How does an antibody grip a largely helical surface where a few greasy side chains lie among many charges of both signs? Covering the nonpolar atoms pays, but every polar group stripped of water needs a new partner. That is the problem posed by small ribosomal subunit protein uS15 from Leptospira borgpetersenii serovar Hardjo-bovis.

Target sequence: MIAAEQKKQIISNFARKAGDTGSTEVQIALIDARIKELNEHFKSHKKDFHSKTGLLRLVGKRKKLLDYLKRTELDRYKKLIETLGLRK

Starting antibody Fv: VH: EVQLVESGGGLVQPGGSLRLSCAASGFKLSSHFMNWVRQAPGKGLEWVGQIIKIYKYYTTHYAESVKGRFTISRDDSKNSLYLQMNSLKTEDTAVYYCARINLYRSETFYWGQGTTVTVSS VL: DIVMTQTPLSLSVTPGQPASISCKSSQSLLYSDGINSLNWVLQKPGQSPQRLIYEASKRDSGVPDRFSGSGSGTDFTLKISRVEAEDVGVYYCMQDYLRLTFGQGTKLEIK

Predicted starting complex, target first:
Amino acid sequence: MIAAEQKKQIISNFARKAGDTGSTEVQIALIDARIKELNEHFKSHKKDFHSKTGLLRLVGKRKKLLDYLKRTELDRYKKLIETLGLRK
Amino acid sequence: EVQLVESGGGLVQPGGSLRLSCAASGFKLSSHFMNWVRQAPGKGLEWVGQIIKIYKYYTTHYAESVKGRFTISRDDSKNSLYLQMNSLKTEDTAVYYCARINLYRSETFYWGQGTTVTVSS
Amino acid sequence: DIVMTQTPLSLSVTPGQPASISCKSSQSLLYSDGINSLNWVLQKPGQSPQRLIYEASKRDSGVPDRFSGSGSGTDFTLKISRVEAEDVGVYYCMQDYLRLTFGQGTKLEIK
């Protein structure tokens, strides 16, 4: 799980305005951080099938949010995928 | 008080290597987007690259003119940013600045004083 | 990359007279929330750059009100209503819409 301090840092860096805790960018960045954490877990715990199911669900949720951002706010989508290192 | 201090500049031959340092004080380097910007003698400002920390991972981006030759890294325990420059060319001669510039919200830019790199035979 | 084009590249101005610098981007810098990701930066002789204007039209802290920014989308202007000797330096427009790119710079000199 991502610690509260790390969540606060992600929110602060990806907020479009001060106090923004729920924007699409913030939500995607938080999910992306969790996906990266689970991917590292898998490298050392290959037989943890519960974590594999959780990873797949998070990848799907990130995709849905990215697709939404791409359809509604293309310029914000482009900036976010570059910032996160997610090329499409 | 936010401060950025670059060091490690000097004279180096073409094809050589040099590592620049940027010591940050007054803020945690790990909590901000950081950039390198350079200025060749008598020329304008040119963005070199950036490093971003997301959770435990770093993402770096580079200008095409330096991609593959320059590497941005950092040491959070020393609150320091680095620019490793390999395969240096005479056109890399410049003053190099580290800068704190956020990509998403407007905030004051912070620049260092710069360190001079001269690539010459 | 987003290309930033400044005109003129050099200005020579009599003290007390106005100055105007133009900046054009190769694509719109206007986000959907109405914010233009355009900054004006001044580098005085022998100094590191300092920001004057952000979001196309907002003055940074401590910047005199003789400096004003205007424009939207792809066309932006920095105006100095009355040039003073301390205004000498090189002015850059800088976009932070996607990555960071700078205009070529406009050198301001006093006649």

All structures here are computed, and every outcome comes from comparing modelled interfaces, with nothing measured. Binder residues are marked HC (heavy chain) or LC (light chain) and numbered sequentially along each chain; unmarked residues are the target's. Each variant is built on and compared with the parent sequence, meaning the best design so far.

HC R105, in CDR-H3, hydrogen-bonds to the backbone of S12. Is HC R105N bad news for binding?

Prediction: No, good news: modelled binding rises, and the replacement enters the parent sequence. Asparagine keeps the S12 bond, and LC Y31 gains contact with R16. Removing a long, positive side chain near R16 may ease crowding or repulsion.

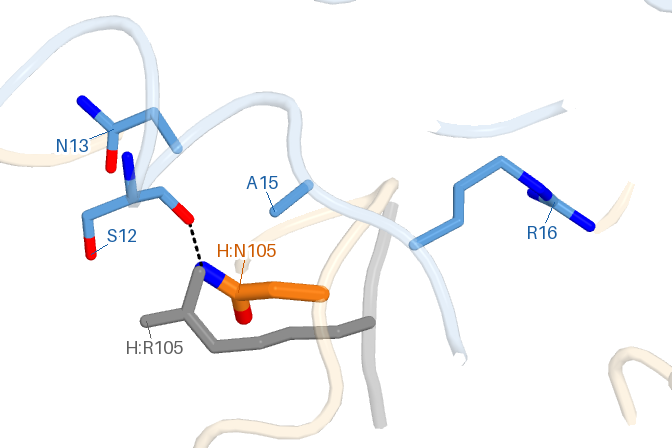
HC R105N, with the old side chain gray, the new one orange, and target residues S12, N13, A15 and R16 blue. Throughout, dashed lines are the polar contacts of just the one model drawn; the discussion ignores those that don't recur across predictions.

HC Y104, in CDR-H3, lies against F14, E25, K79 and T83 and hydrogen-bonds to the L80 backbone. Claim: HC Y104F makes a better binder than the parent sequence. Agree or disagree?

Prediction: Disagree; it is expected to bind worse. The ring keeps its neighbours and touches L80, but the hydrogen bond goes, as does one from HC N102 to N13. In this version of the loop, the hydroxyl seems useful.

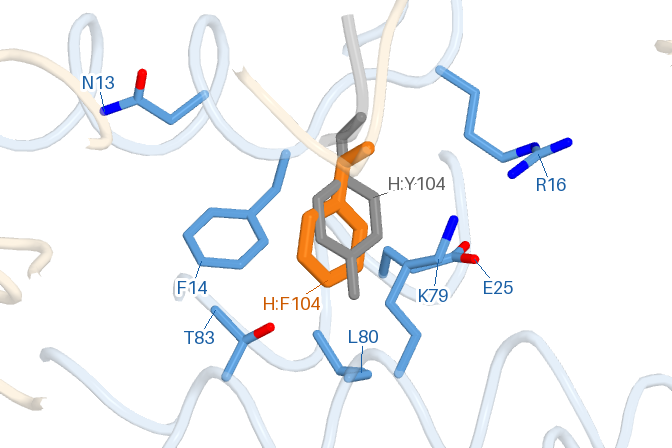
HC Y104F among F14, E25, K79, L80 and T83.

HC F33 in CDR-H1 touches N13, F14 and T83, while LC Y97 in CDR-L3 touches and hydrogen-bonds to D75. Is HC F33Y with LC Y97L a neutral change for binding?

Prediction: Yes, neutral in the model, so the parent sequence stays. HC Y33 retains only T83, and LC L97 trades D75 for a bond from its backbone to K79. New contacts from HC I54 to N13 and T83 may compensate.

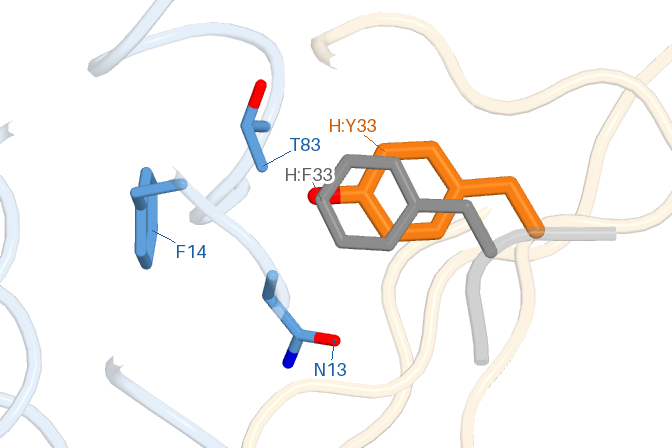
HC F33Y beside N13, F14 and T83.

HC K56, in CDR-H2, rests against E40. Does HC K56P damage the interface?

Prediction: Yes, binding is predicted to suffer. Proline touches K36 and E40, but HC I54 loses A33 and HC F33 loses F14. It removes a positive charge beside an acid, and its constrained backbone may shift the loop.

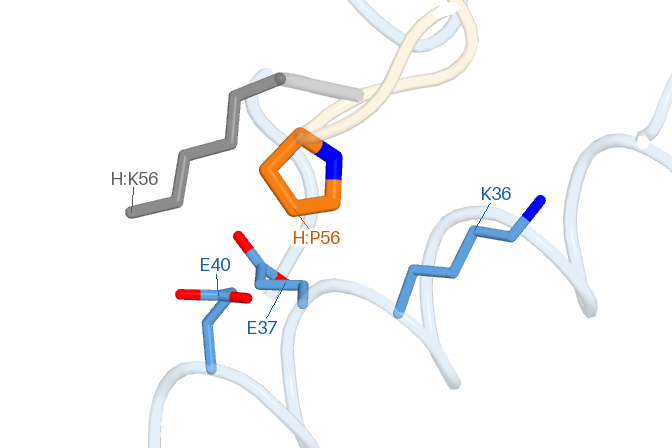
HC K56P near K36, E37 and E40.

HC N105 hydrogen-bonds to the S12 backbone. Compared with the parent sequence, does HC N105E improve binding?

Prediction: No, computed binding declines. Glutamate bonds to S12 and makes a backbone-to-backbone bond with A15, but HC N102 loses its bonds to N13. That loss, or dehydrating a carboxylate without a salt bridge, may outweigh the gains.

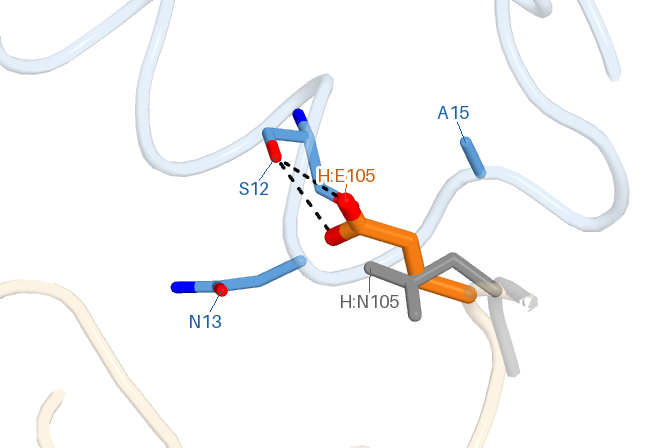
HC N105E with S12, N13 and A15.

LC D96, in CDR-L3, hydrogen-bonds to K79 through its backbone. Is LC D96K neutral as far as binding goes?

Prediction: No, it is predicted to be beneficial and is carried forward. The backbone bond persists, while HC Y104 gains bonds to T83 and the K79 backbone, and LC Y31 bonds to K79. The lysine side chain finds no target partner, so the benefit is probably indirect, through the seating of neighbouring loops.

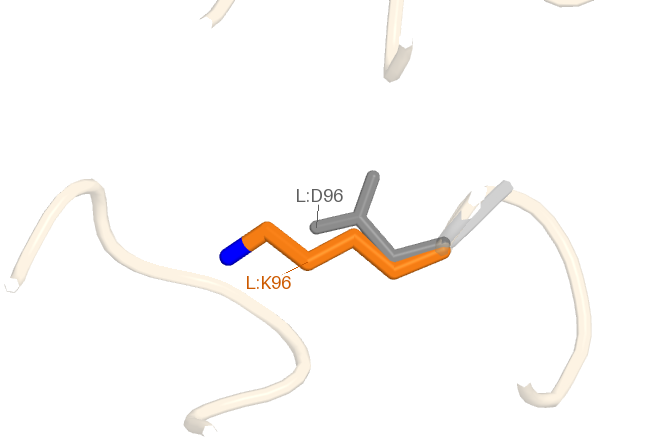
LC D96K, with no target residue close enough to be drawn.

HC Y55, in CDR-H2, spans I2, A33, K36 and E37. Is HC Y55V bad news for binding?

Prediction: No, it is neutral news in the model, and the parent sequence stands. Valine reaches only A33, but HC Y57 finds hydrogen bonds to K36 and the L84 backbone. The loop appears able to redistribute its contacts.

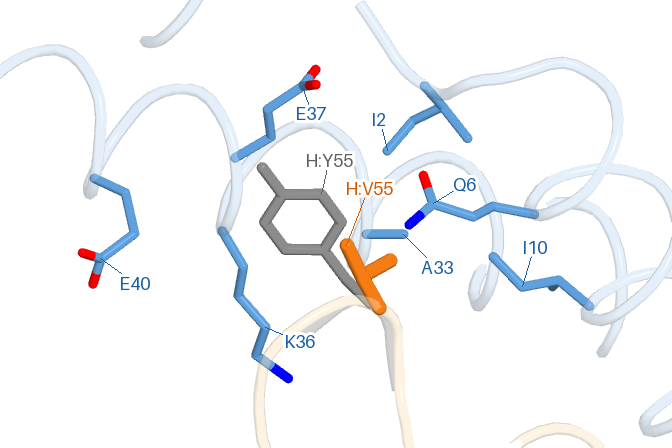
HC Y55V facing I2, A33, K36 and E37.

HC Y104 now sits among F14, E25, K79, L80 and T83, bonding to T83 and the K79 backbone. Claim: HC Y104Q outdoes the parent sequence. Agree or disagree?

Prediction: Disagree; predicted binding is weaker. Glutamine keeps the F14 contact and the T83 bond but gives up the rest. A polar tip apparently cannot stand in for a broad aromatic ring.

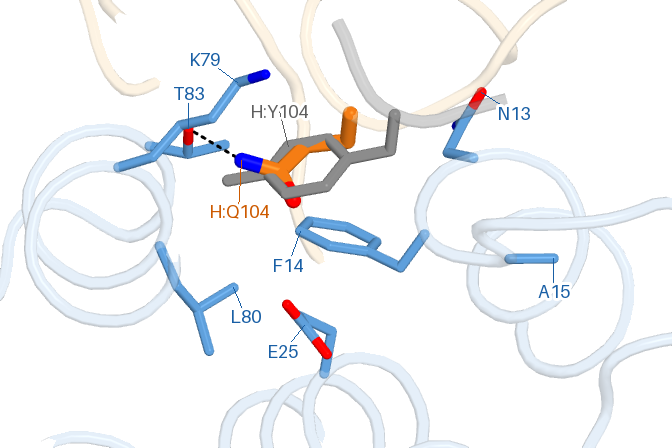
HC Y104Q amid F14, E25, K79, L80 and T83.

LC Y31, in CDR-L1, leans on R16 and R76 and hydrogen-bonds to K79. Does LC Y31Q harm the interface?

Prediction: No, binding is expected to hold, though the variant is not adopted. Glutamine keeps only R16. Either the other contacts contribute little, or gains elsewhere, such as HC I52 meeting T83, offset them.

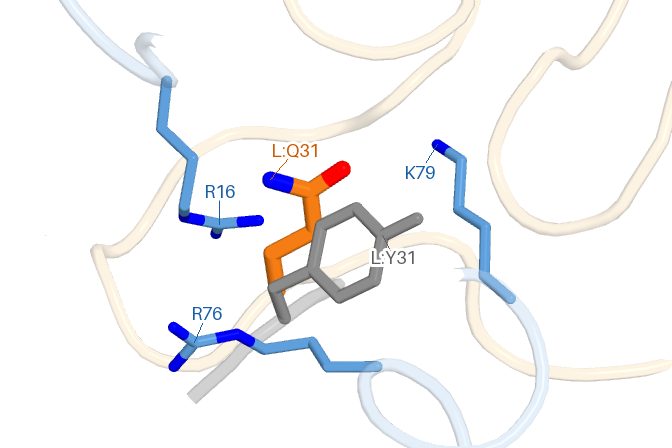
LC Y31Q beside R16, R76 and K79.

HC Y57 in CDR-H2 touches K36 and E40, hydrogen-bonding to the latter; LC I35 in CDR-L1 grazes R16 and K17. Does HC Y57A with LC I35Y improve on the parent sequence?

Prediction: No, modelled binding is on a par, and neither is kept. Alanine retains K36, and LC Y35 only brushes R16. The E40 bond looks dispensable, although paired replacements can mask each other.

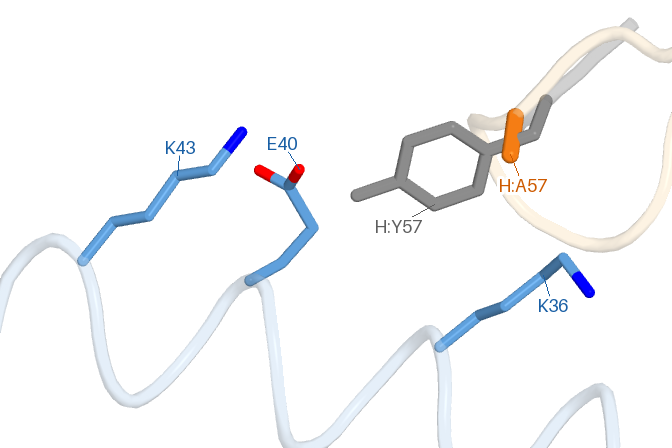
HC Y57A near K36, E40 and K43.

In CDR-H3, the HC L103 backbone bonds to K79, while HC Y104 contacts F14, E25 and L80 and bonds to K79 and T83. Is HC L103P with HC Y104F bad news for binding?

Prediction: No, good news: predicted binding rises, and both join the parent sequence. Proline preserves the K79 bond, phenylalanine keeps the ring contacts without the hydrogen bonds, and HC N105 reaches R16. Since HC Y104F alone fares worse in an earlier background, proline may be helping by fixing the loop's shape, but this variant cannot separate the two.

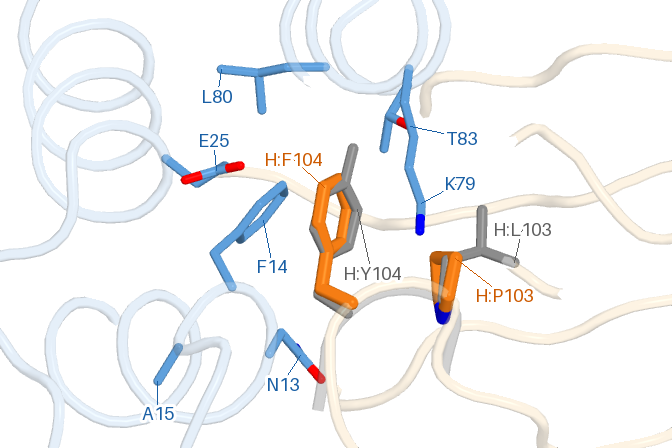
HC L103P and HC Y104F with F14, E25, K79, L80 and T83.

HC T59 in CDR-H2 touches L84, and LC S32 in CDR-L1 hydrogen-bonds to E73. Claim: HC T59S with LC S32R gives a better binder. Agree or disagree?

Prediction: Disagree; it computes as about equal, leaving the parent sequence unchanged. HC S59 bonds to the T83 backbone. LC R32 bonds to the T72 backbone and, through its own backbone, to E73, without forming a salt bridge. These look like even trades.

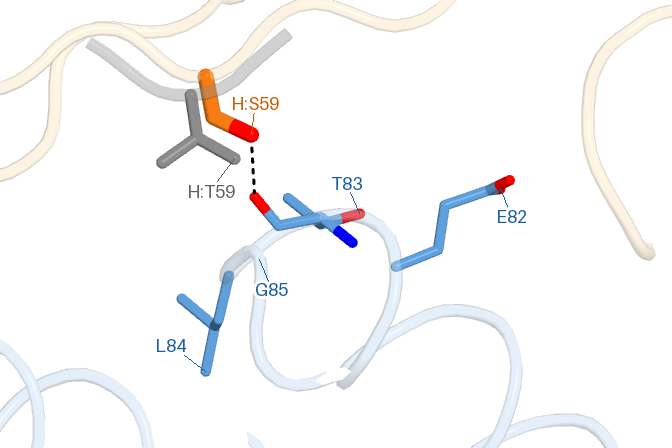
HC T59S alongside E82, T83, L84 and G85.

LC D33, in CDR-L1, forms a salt bridge with R16. Is LC D33E a neutral change?

Prediction: No, it is predicted to be severely detrimental. The bridge disappears and the carboxylate lands near E73, while HC I54 loses F14 and A33. One extra methylene seems to turn attraction into repulsion.

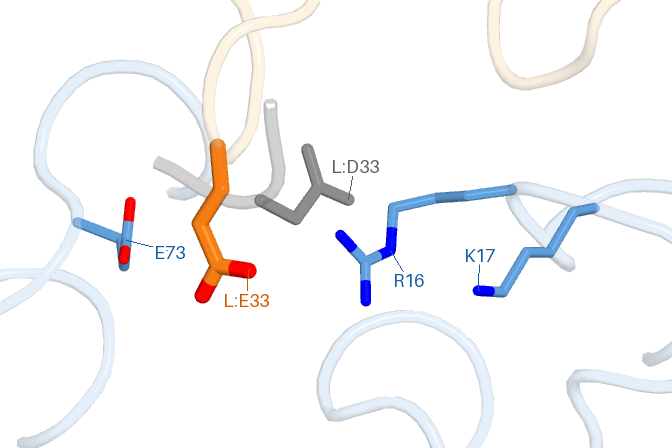
LC D33E with R16, K17 and E73.

HC N105 bonds to the S12 backbone and touches R16; LC Y97 touches and bonds to D75. Does HC N105R with LC Y97L damage the interface?

Prediction: No, modelled binding holds, but neither replacement is retained. Arginine keeps the S12 bond without the R16 contact, and leucine still rests on D75. A regained salt bridge from HC K28 to E5 may help cover the losses.

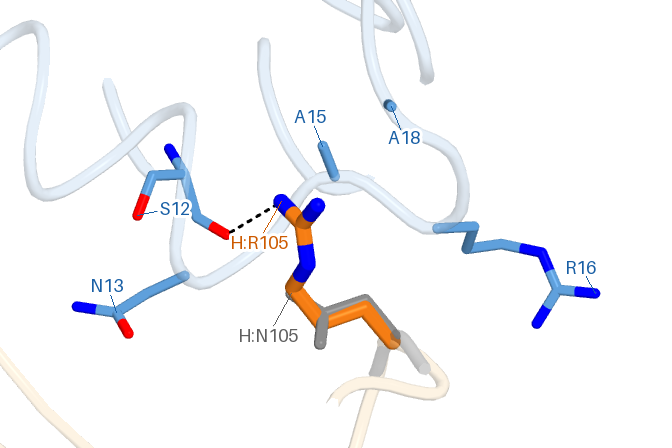
HC N105R near S12, N13, A15 and R16.

LC I35 now lies against K17. Compared with the parent sequence, does LC I35W improve binding?

Prediction: No, expected binding is on a par, so isoleucine stays. Tryptophan merely skims R16 and K79, suggesting there is no pocket here to reward bulk.

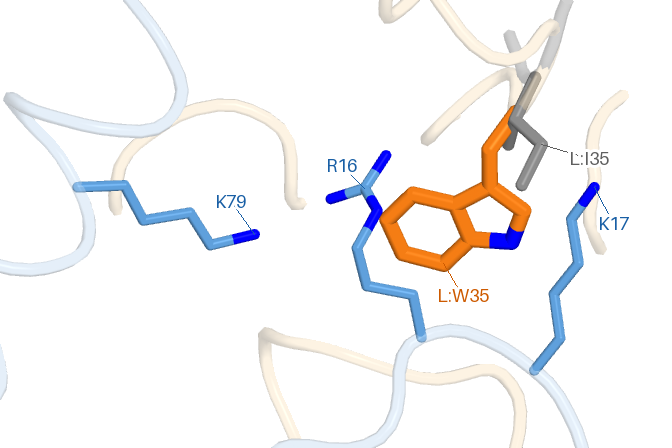
LC I35W beside R16, K17 and K79.

HC N105 engages S12 and R16, and LC I35 contacts K17. Is HC N105R with LC I35T bad news for binding?

Prediction: Yes, computed binding suffers. Arginine bonds to the S12 and A15 backbones and touches N13, but threonine hardly reaches K17, and HC F104 loses E25 and L80. Unseating that ring may be the cost, though neither replacement can be blamed alone.

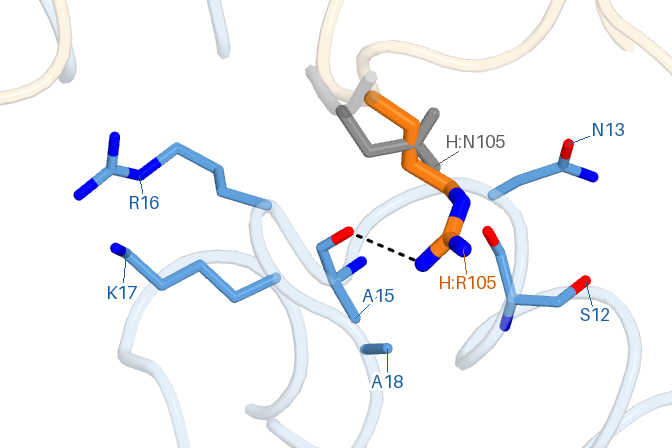
HC N105R with S12, N13, A15, R16 and K17.

HC F104 nestles among F14, E25, K79, L80 and T83. Claim: HC F104Q binds better than the parent sequence. Agree or disagree?

Prediction: Disagree; it binds worse in the model. Glutamine is left touching F14 and bonding to T83. The site seems to need the ring with either leucine or proline before it.

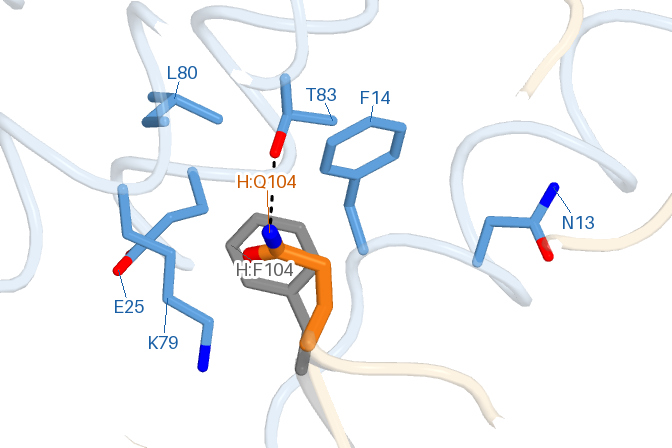
HC F104Q among F14, E25, K79, L80 and T83.

HC F104 makes those same contacts without any hydrogen bond. Is HC F104Y neutral for binding?

Prediction: Yes, it is predicted to be neutral, and phenylalanine stays. Tyrosine bonds to T83 and the K79 backbone but loses L80. With the hydroxyl making little difference in this loop, the earlier paired gain probably owes most to HC L103P.

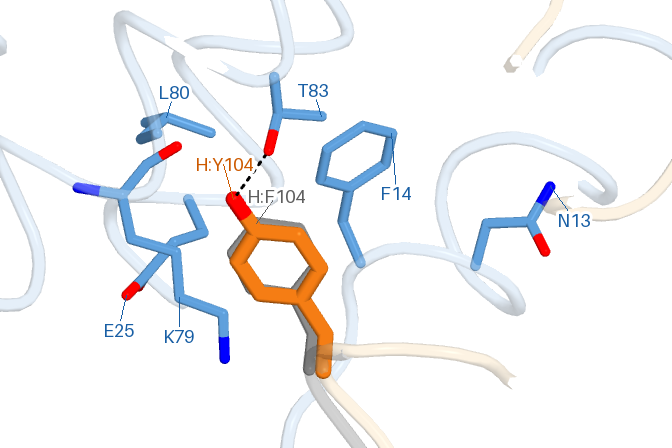
HC F104Y amid F14, E25, K79, L80 and T83.

LC Y97 lies against D75 and hydrogen-bonds to it. Does LC Y97N damage the interface?

Prediction: Yes, binding is expected to suffer. Asparagine leaves D75 and touches K79. Leucine is tolerated here in both paired variants, so nonpolar bulk may matter more than the hydrogen bond.

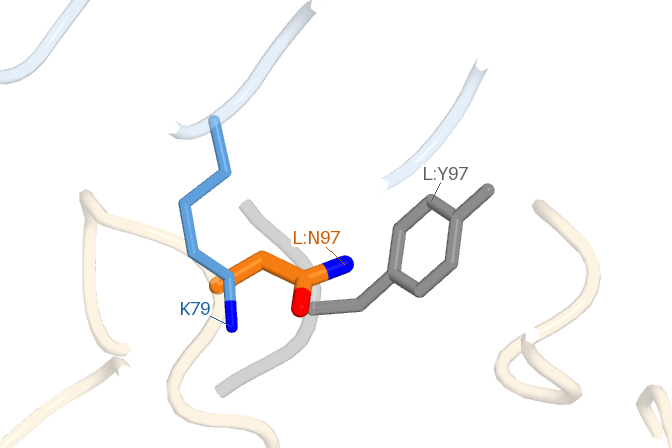
LC Y97N near K79, with the old binder laid onto the new pose.

The best design overall carries HC L103P, HC Y104F, HC R105N and LC D96K. It is predicted to bind far better than the starting antibody, and its interface is modelled with confidence.

Final sequence: VH: EVQLVESGGGLVQPGGSLRLSCAASGFKLSSHFMNWVRQAPGKGLEWVGQIIKIYKYYTTHYAESVKGRFTISRDDSKNSLYLQMNSLKTEDTAVYYCARINPFNSETFYWGQGTTVTVSS VL: DIVMTQTPLSLSVTPGQPASISCKSSQSLLYSDGINSLNWVLQKPGQSPQRLIYEASKRDSGVPDRFSGSGSGTDFTLKISRVEAEDVGVYYCMQKYLRLTFGQGTKLEIK

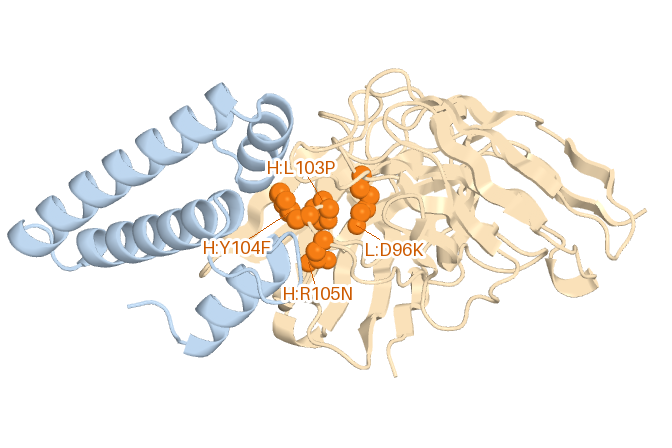
The whole final complex, with the target pale blue, the binder pale orange and the side chains that differ from the start as orange spheres.

What, then, does this target want? The predictions favor an aromatic ring at HC 104, set among F14, E25, K79, L80 and T83. Phenylalanine and tyrosine serve about equally once proline occupies HC 103. They also favor a compact, neutral asparagine at HC 105 beside the S12 backbone. On the light chain, they favor a short acid at LC 33 to pair with R16, lysine over aspartate at LC 96, and a sizeable, largely nonpolar side chain at LC 97 near D75.

The modelled interface is more forgiving at HC 55 and LC 31, where smaller side chains are tolerated, and at LC 35, where added bulk earns nothing. The replacements to avoid, on these predictions, are glutamine at HC 104, glutamate at HC 105, proline at HC 56, asparagine at LC 97 and, above all, the seemingly conservative glutamate at LC 33.